Shaping a minibinder against a Methylobacterium lactonase

The starting design is a helical minibinder of 63 residues, set against strands and loops of a seven-bladed beta-propeller lactonase from Methylobacterium.

Target sequence: MTTEIRIPGRTVNLDRLKPGTCYLAAGPAGPDLALVVIWEGRRGALLLNRRSGARGDLPVLSRLTSDVDVLELQGAVLVPSGAIGDIAFGRAEASPAALHLGDGRAYLCGRDGHGRLATFDVVSGVASAIDPADLPHARRWRVIVPEADGVVTVYESSGTD

Starting binder: SDNVKYFKRASKGLSKEEAEELLEDEYQFIKEMAKIEGDYTEEEVEEIREELRSIIAERFKGQ

A model of the two together, with the target as the first chain:
């Protein structure tokens, strides 16, 4: 008998996912966990479990060009992992990969292969002009998915930024 | 290019050795993304690498 680890979700074509939806897809180094975003009028993916460059400081931002099936993580949300006392303030304590918090909204930053930076509202997936360095932030954060009997954590950031 | 702008900001305050390490890291990332997205040819990726090298050479002239 093989014990199988199951992640909640359903198979859906990536073209049908709305901005702000999280999904799992096959990636070159294992599963990619991504948030669908809108940036410069086009659909993109903010890769939540991958960091740009070898210094690893920003989530990878890539374009969505594929008609491919993925595992939609219905109801997934990003939340701070630590206590309220772990929320940091100020530019000197800013982490590029942190979850930035403002006015009931949460933001993540990404970087593409062209050196362009963008900040996204993680609920809507829509790019924001907000400067995240001006926001309180959580260095550690999780992606959780609701289930009937609680929540499943599918990813937790390292918090080393 | 935006890669140059990013590199200039990300390398601020680094030693020559640290900036060279960052350059190699940036080159590998850009190369990987070019393969995935097809946005840059291999020649264009190499041109970007040389542009970043010239930034290091100018900043650390005489070292």
């Amino acid at each position: 008998m093989t014990t199988e680890i199951r992640i909640p979700g359903r198979t859906v074509n990536l073209d049908r996912l709305k901005p702000g939806t999280c999904y799992l897809a096959a990636g070159p180094a294992g599963p990619d966990l991504a948030l669908v975003v809108i940036w410069e009028g086009r659909r993109g993916a903010l890769l939540l479990n991958r960091r740009s460059g070898a210094r690893g400081d920003l989530p990878v931002l890539s374009r969505l060009t594929s008609d491919v099936d993925v595992l939609e993580l219905q109801g997934a949300v990003l939340v701070p992992s630590g206590a309220i006392g772990d929320i940091a303030f100020g530019r000197a304590e800013a982490s590029p990969a942190a979850l930035h918090l403002g006015d009931g909204r949460a933001y993540l930053c990404g970087r593409d292969g062209h050196g362009r930076l963008a900040t996204f509202d993680v609920v809507s997936g829509v790019a924001s002009a907000i400067d995240p360095a001006d926001l309180p932030h959580a260095r550690r954060w999780r992606v959780i998915v609701p289930e009937a009997d609680g929540v499943v954590t599918v990813y937790e950031s390292s918090g080393t930024d | 290019s935006d890669n140059v702008k990013y590199f200039k900001r990300a390398s601020k305050g680094l030693s020559k050795e640290e900036a060279e390490e960052l350059l190699e890291d940036e080159y590998q990332f850009i190369k990987e993304m070019a393969k995935i997205e097809g946005d840059y040819t291999e020649e264009e990726v190499e041109e970007i690498r040389e542009e970043l090298r010239s930034i290091i050479a100018e900043r650390f002239k005489g070292q």

All structures and outcomes here come from computation, and none has been measured in an experiment.

On the binder's first helix, D2 and N3 meet target residues H114 to R116, while Y6 lies against target R111 and L117. On the second helix, E26 forms a salt bridge with target R111, F29 and M33 share the surface around target V60, and E37 hydrogen bonds to the backbone of target R63. In the following loop, binder D39 and Y40 both hydrogen bond to target H114. Each step mutates the baseline, meaning the best binder so far, and is compared with it.

1. N3L+Y6F is predicted to diminish binding. In the baseline, N3 hydrogen bonds to the backbone of target H114 and G115, and Y6 to target D57. The variant cannot be placed with confidence. Both mutations remove polar groups, which may be the cost, though their effects cannot be separated.

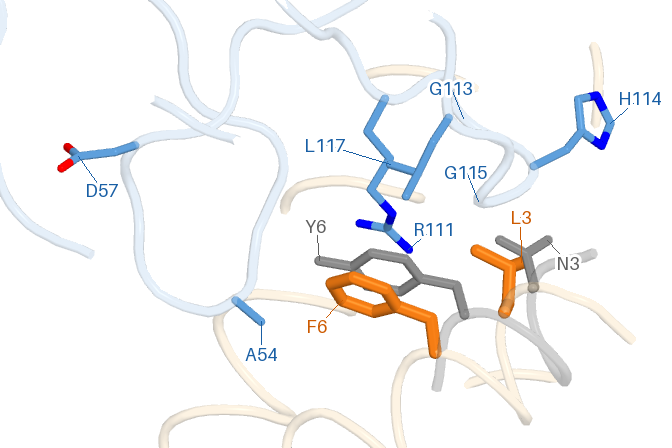
N3L+Y6F near target D57, R111, H114 and G115, with old side chains in gray, new ones in orange and target residues in blue. The close-ups each come from a single predicted structure, whose polar contacts are dashed; the text goes by what most predictions agree on, which may be fewer bonds.

2. With I30Y+M33I+E37W, predicted affinity decreases sharply. Beforehand, I30 grazes target G113, M33 rests on target V60, S62 and G113, and E37 bonds to the target R63 backbone. No reliable binding mode emerges afterward. Two large rings and a branched side chain may be a poor fit for this face of helix 2.

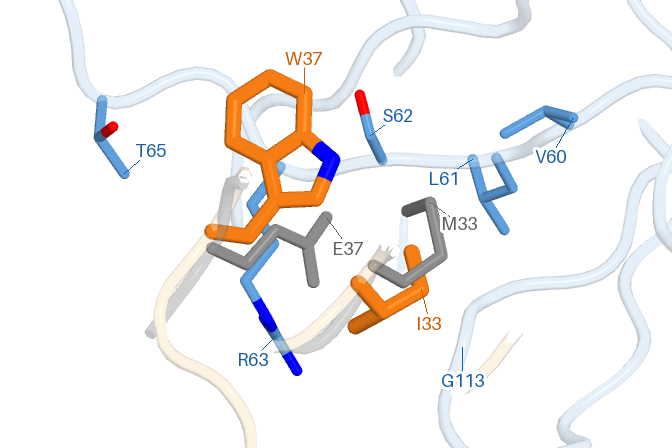
E37W+M33I overlaid on the earlier design's pose, near target V60, S62, R63 and G113.

3. The R9A+D25W+M33H variant is predicted to bind far more weakly. R9 only skims target L117, and D25 target G53 and A54, so M33 has the most to lose. The new placement is uncertain, but a rigid, polar histidine plausibly covers target V60 less well than a flexible methionine.

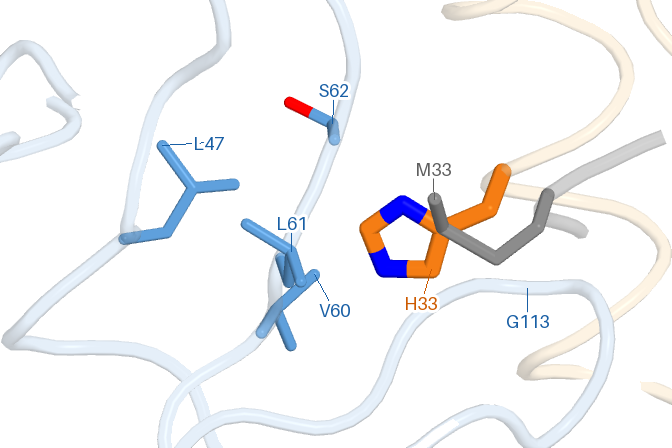
M33H beside target V60, L61, S62 and G113.

4. A10L+Y40F is predicted to boost binding. On helix 1, A10 has no stable partner, whereas leucine just reaches target R55 and G56. In the loop, F40 gives up tyrosine's hydrogen bond to target H114 but still lies against it, so that bond appears dispensable. Either mutation could supply the gain, and both enter the baseline.

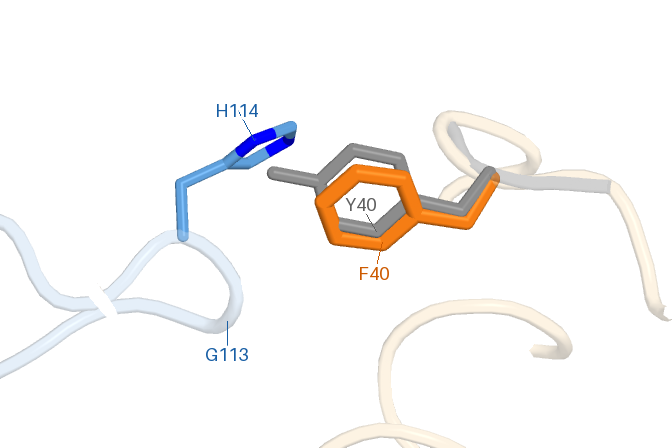
Y40F next to target G113 and H114.

5. Predicted affinity decreases greatly with N3T+D39Y. Baseline N3 hydrogen bonds to target R111 and the backbone from G113 to G115, while D39 bonds to target H114. The variant has no dependable pose. Threonine's shorter reach and tyrosine's bulk could disturb the hold on this target loop at both points.

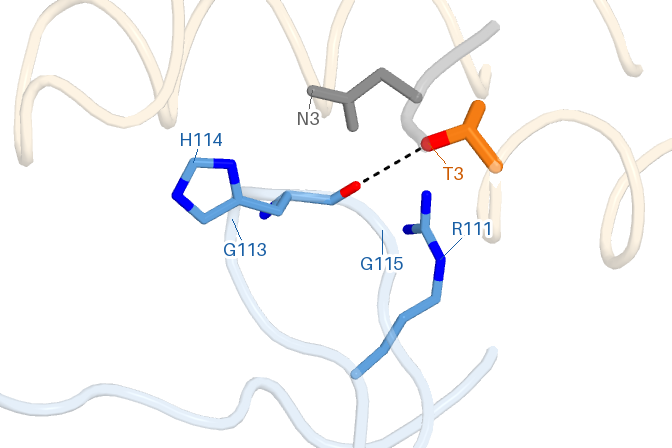
N3T among target R111, G113, H114 and G115.

6. Y6F+E18M+D25G is predicted to bind more weakly. F6 keeps tyrosine's packing against target R111 and L117, binder positions 18 and 25 stay at the fringe, and E37 even gains a hydrogen bond to target S62. The contacts do not explain the loss, although glycine may destabilize helix 2.

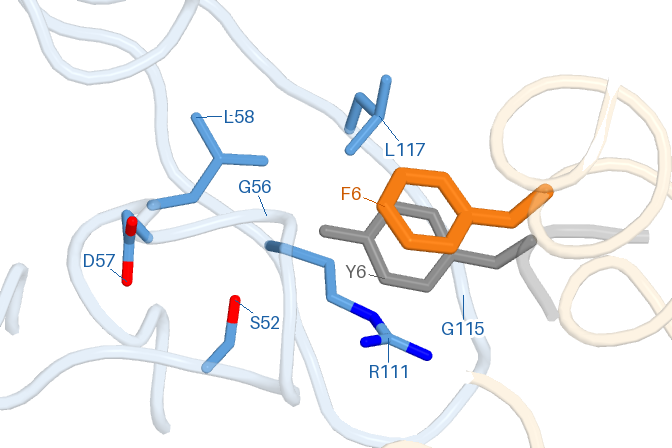
Y6F with target D57, L58, R111 and L117.

7. For D2Y+L14F+E26D, predicted affinity decreases. Y2 extends its position's contact from target G115 to R116, the loop residue F14 lies more fully against target R55 than leucine does, and D26 retains the salt bridge to target R111. Nothing here accounts for the decline, and added contact evidently does not guarantee improvement.

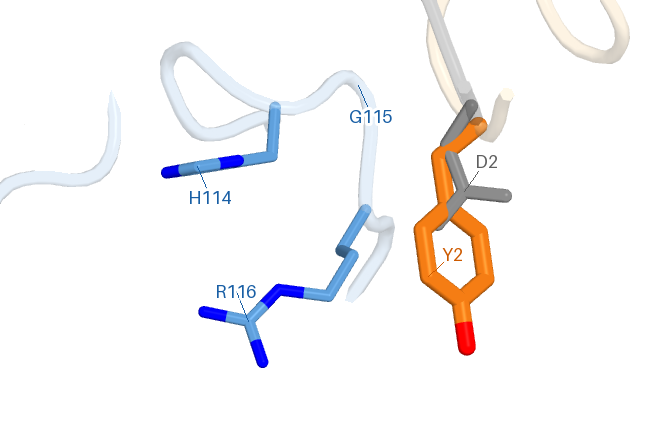
D2Y alongside target H114, G115 and R116.

8. L10A+M33L+E37N is predicted to diminish binding severely. It alters L10's light touch on target R55 and G56, M33's packing around target V60, and E37's bond to the target R63 backbone, leaving the complex unresolved. Leucine preserves hydrophobic character at position 33, so shape may matter there, but the shorter residues at 10 and 37 could also be responsible.

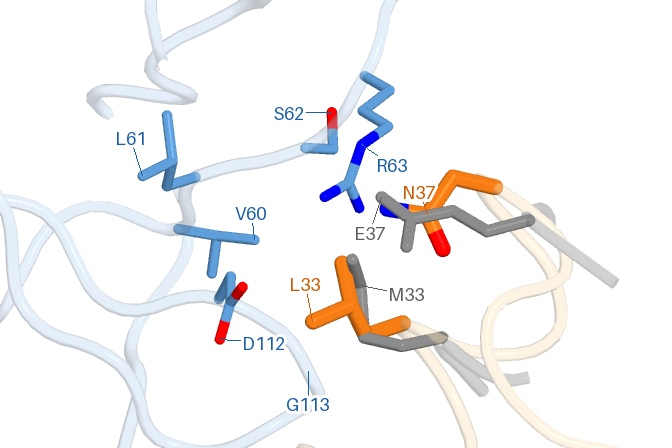
M33L+E37N near target V60, S62, R63 and G113.

9. The pair D2Y+L10A is predicted to bind more weakly. In the baseline, D2 sits against target G115 and L10 brushes target R55 and G56, while the variant's contacts are too uncertain to read. Reverting position 10 with F40 still present hints that leucine is useful, although D2Y confounds the comparison.

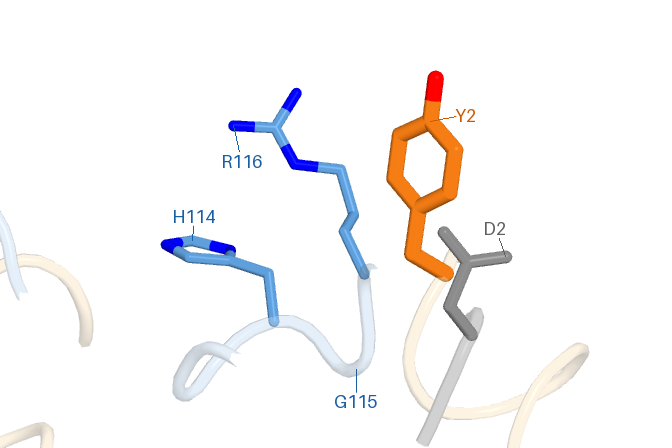
D2Y by target residues H114 to R116.

10. With D25E+I36E+E37Q, predicted affinity increases. Along helix 2, the longer E25 settles onto target A54, and E36 forms a salt bridge with target R50 where isoleucine has no lasting contact. Q37 keeps the bond to the target R63 backbone, bonds to that residue through its own backbone too, and lies against target S62. Better polar pairing probably outweighs F29's lost contact with target G113. All three mutations are carried forward.

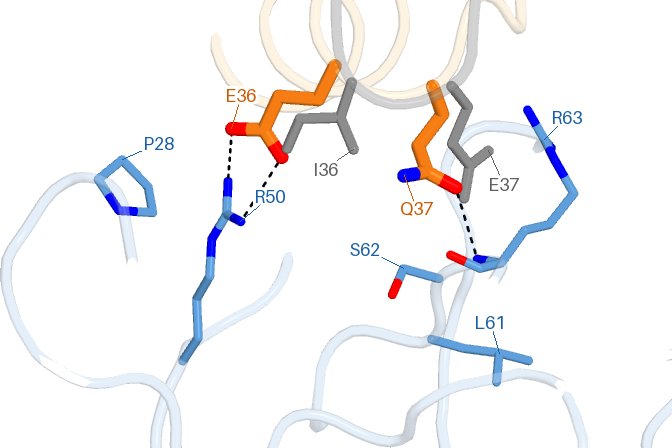
E37Q+I36E with target R50, S62 and R63.

11. Y6F+F29Y is predicted to diminish binding. F6 stays against target R111 but loses Y6's hydrogen bond to target D57 and its contact with target L117. Y29 remains on target S52 and V60 and adds hydrogen bonds to the backbone of target R111 and D112. The losses at position 6 may dominate, or the new bonds may not repay the cost of taking a hydroxyl out of water.

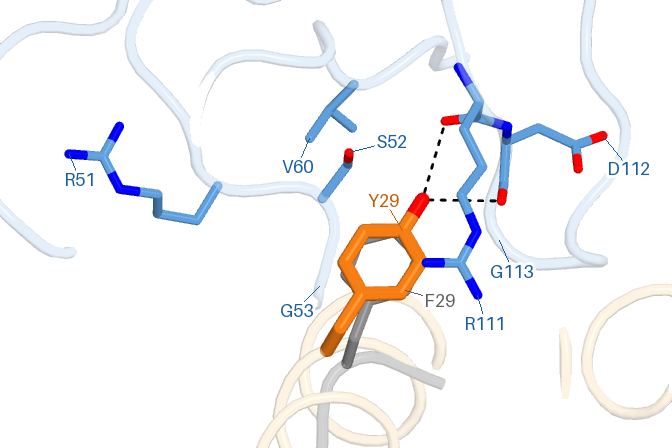
F29Y amid target S52, V60, R111 and D112.

12. The E36I+D39N variant is predicted to bind much more weakly. E36 pairs with target R50, and D39 now pairs with target R63 as well as bonding to target H114. No trustworthy pose is found for the variant. Removing both negative charges opposite these arginines is a likely cause.

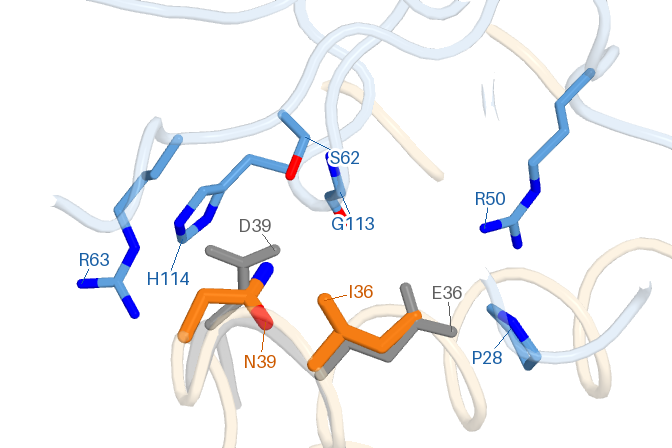
D39N+E36I near target R50, R63 and H114.

13. Predicted affinity decreases steeply for Q37L+D39N. Baseline Q37 and D39 both engage target R63, and the model cannot settle on a placement without them. Leucine has no side-chain hydrogen bonding and asparagine has no charge, which suggests that this patch needs polar partners even with binder E36 intact.

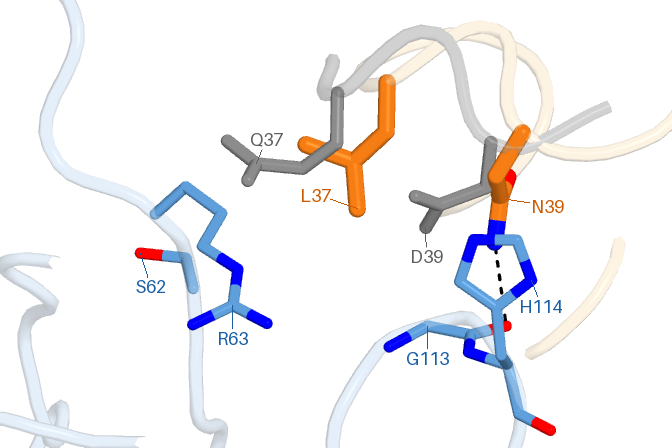
D39N+Q37L beside target S62, R63 and H114.

14. L22A+S54E is predicted to bind more tightly. Position 22 trades a glancing contact with target R55 for one with target A54, and binder position 54, on helix 3, has no persistent target contact before or after. Elsewhere, Y6 gains packing against target G115, and E25 against target G53. The benefit may be indirect, perhaps a small reseating of the helices. Both mutations join the baseline.

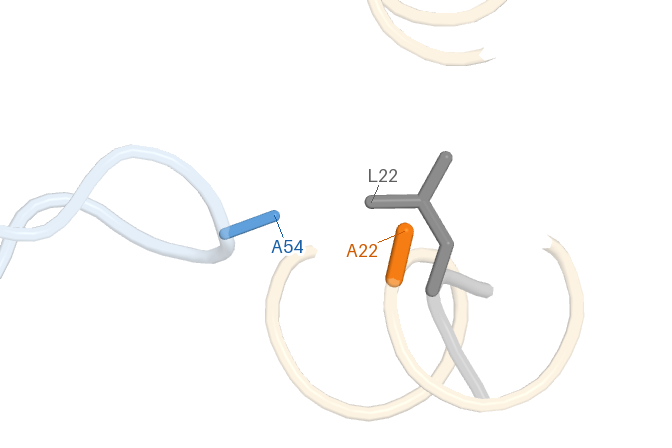
L22A next to target A54.

15. D2Y+E26Y is predicted to diminish binding greatly. D2 lies against target G115 and R116, while E26 bonds to the target A54 backbone and pairs with target R111. The variant's pose is unreliable. Since the earlier D2Y variants suffer less, replacing the acid at 26 with a bulky neutral ring is the stronger suspect.

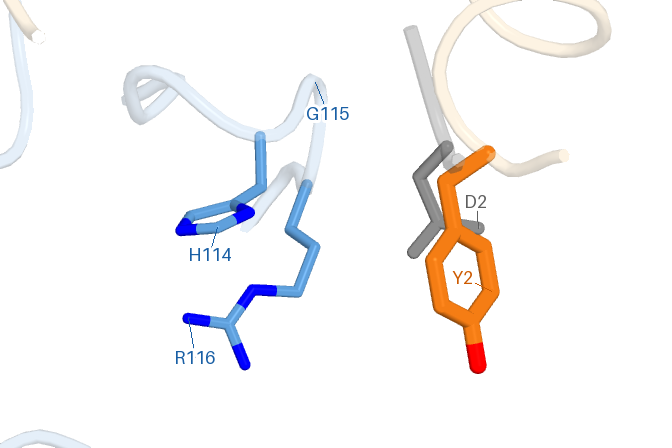
D2Y overlaid on the earlier design's pose, near target H114, G115 and R116.

16. Under D2Y+L10A+Q37E, predicted affinity decreases. Y2 keeps the same neighbors, and A10 swaps packing against target R55 for a backbone hydrogen bond. E37 gains a bond to target S62 but retains only part of glutamine's hold on target R63. Among other gains and losses, N3 loses its bond to target G115, and D39 its bond to target H114. The cost may be spread across this rearranged interface.

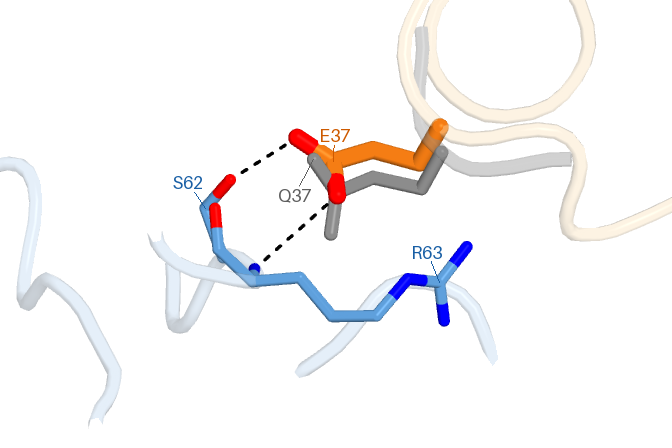
Q37E with target S62 and R63.

17. E25W+F29L+M33H is predicted to bind far more weakly. Baseline E25 forms a salt bridge with target R51, and F29 and M33 together cover target V60. The variant yields no convincing arrangement. Losing a charge pair while shrinking one hydrophobic residue and making the other polar probably undermines the middle of helix 2's binding face.

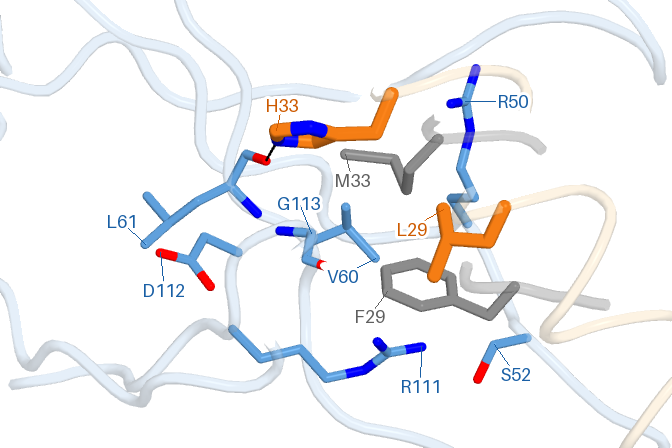
F29L+M33H around target S52, V60, R111 and G113.

18. With L10A+Q37L+D39N, predicted affinity decreases sharply. A10 only grazes target A54 and R55, where leucine packs. L37 loses target S62 and R63, and N39 lacks the salt bridge to target R63, bonding to the target G113 backbone in place of H114. Binder F7, L14 and E25 find new contacts around target A54 and R55, but these apparently cannot make up for the losses.

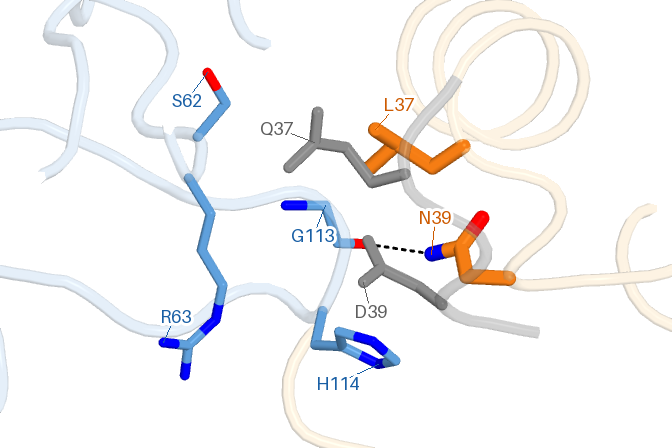
D39N+Q37L among target S62, R63, G113 and H114.

19. F29L+Q37E+F40L is predicted to diminish binding heavily. In the baseline, F29 spans target S52, G53, V60 and R111, Q37 holds target S62 and R63, and F40 leans on target H114. The new contacts cannot be assigned with confidence. Glutamate at 37 is compatible with earlier poses, so suspicion falls on replacing the broad aromatic faces with leucines.

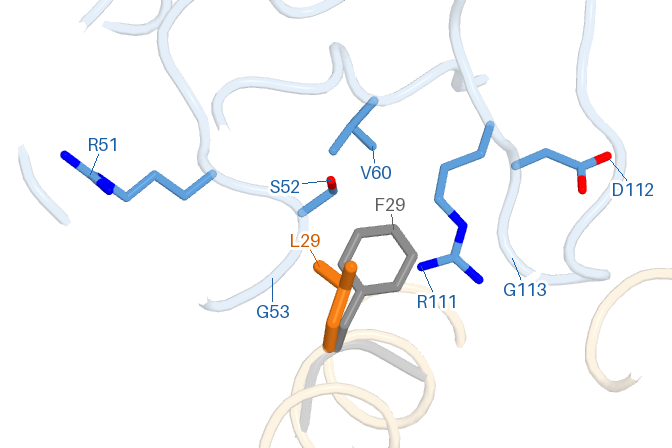
F29L near target S52, G53, V60 and R111.

The best design comes from step 14. It carries A10L+L22A+D25E+I36E+E37Q+Y40F+S54E, has a confidently modelled interface, and is predicted to bind far more tightly than the start.

Final binder: SDNVKYFKRLSKGLSKEEAEEALEEEYQFIKEMAKEQGDFTEEEVEEIREELREIIAERFKGQ

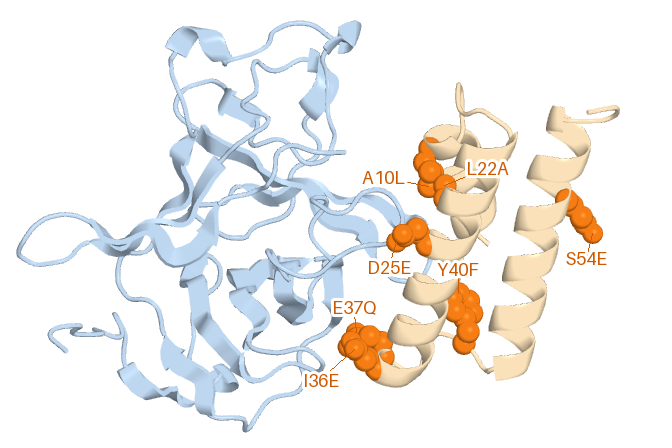
The final complex, with the target in pale blue, the binder in pale orange and side chains that differ from the start as orange spheres.

Against this target, the predictions favor a hydrophobic center bordered by acids. The center consists of binder F29 and M33 over target V60, with Y6 against target L58, R111, G115 and L117. Around it, binder E25, E26, E36 and D39 pair with target R51, R111, R50 and R63, respectively. Amides suit the target's accessible backbone, with binder N3 at target G113 to G115 and binder Q37 at target R63. Binder L10 adds packing against target A54 and R55, and binder F40 against target H114. Binder A22 and E54 are favored as a pair, for unclear reasons.

The predictions argue most strongly against replacing binder M33, neutralizing D39, or putting leucine at 29 or 37, since every such variant fares much worse. Variants containing D2Y, Y6F or L10A also consistently fall behind. Because the mutations always come in groups, these are inferred preferences, but they point toward keeping the central side chains and matching the target's arginines with acids rather than adding bulk at the rim.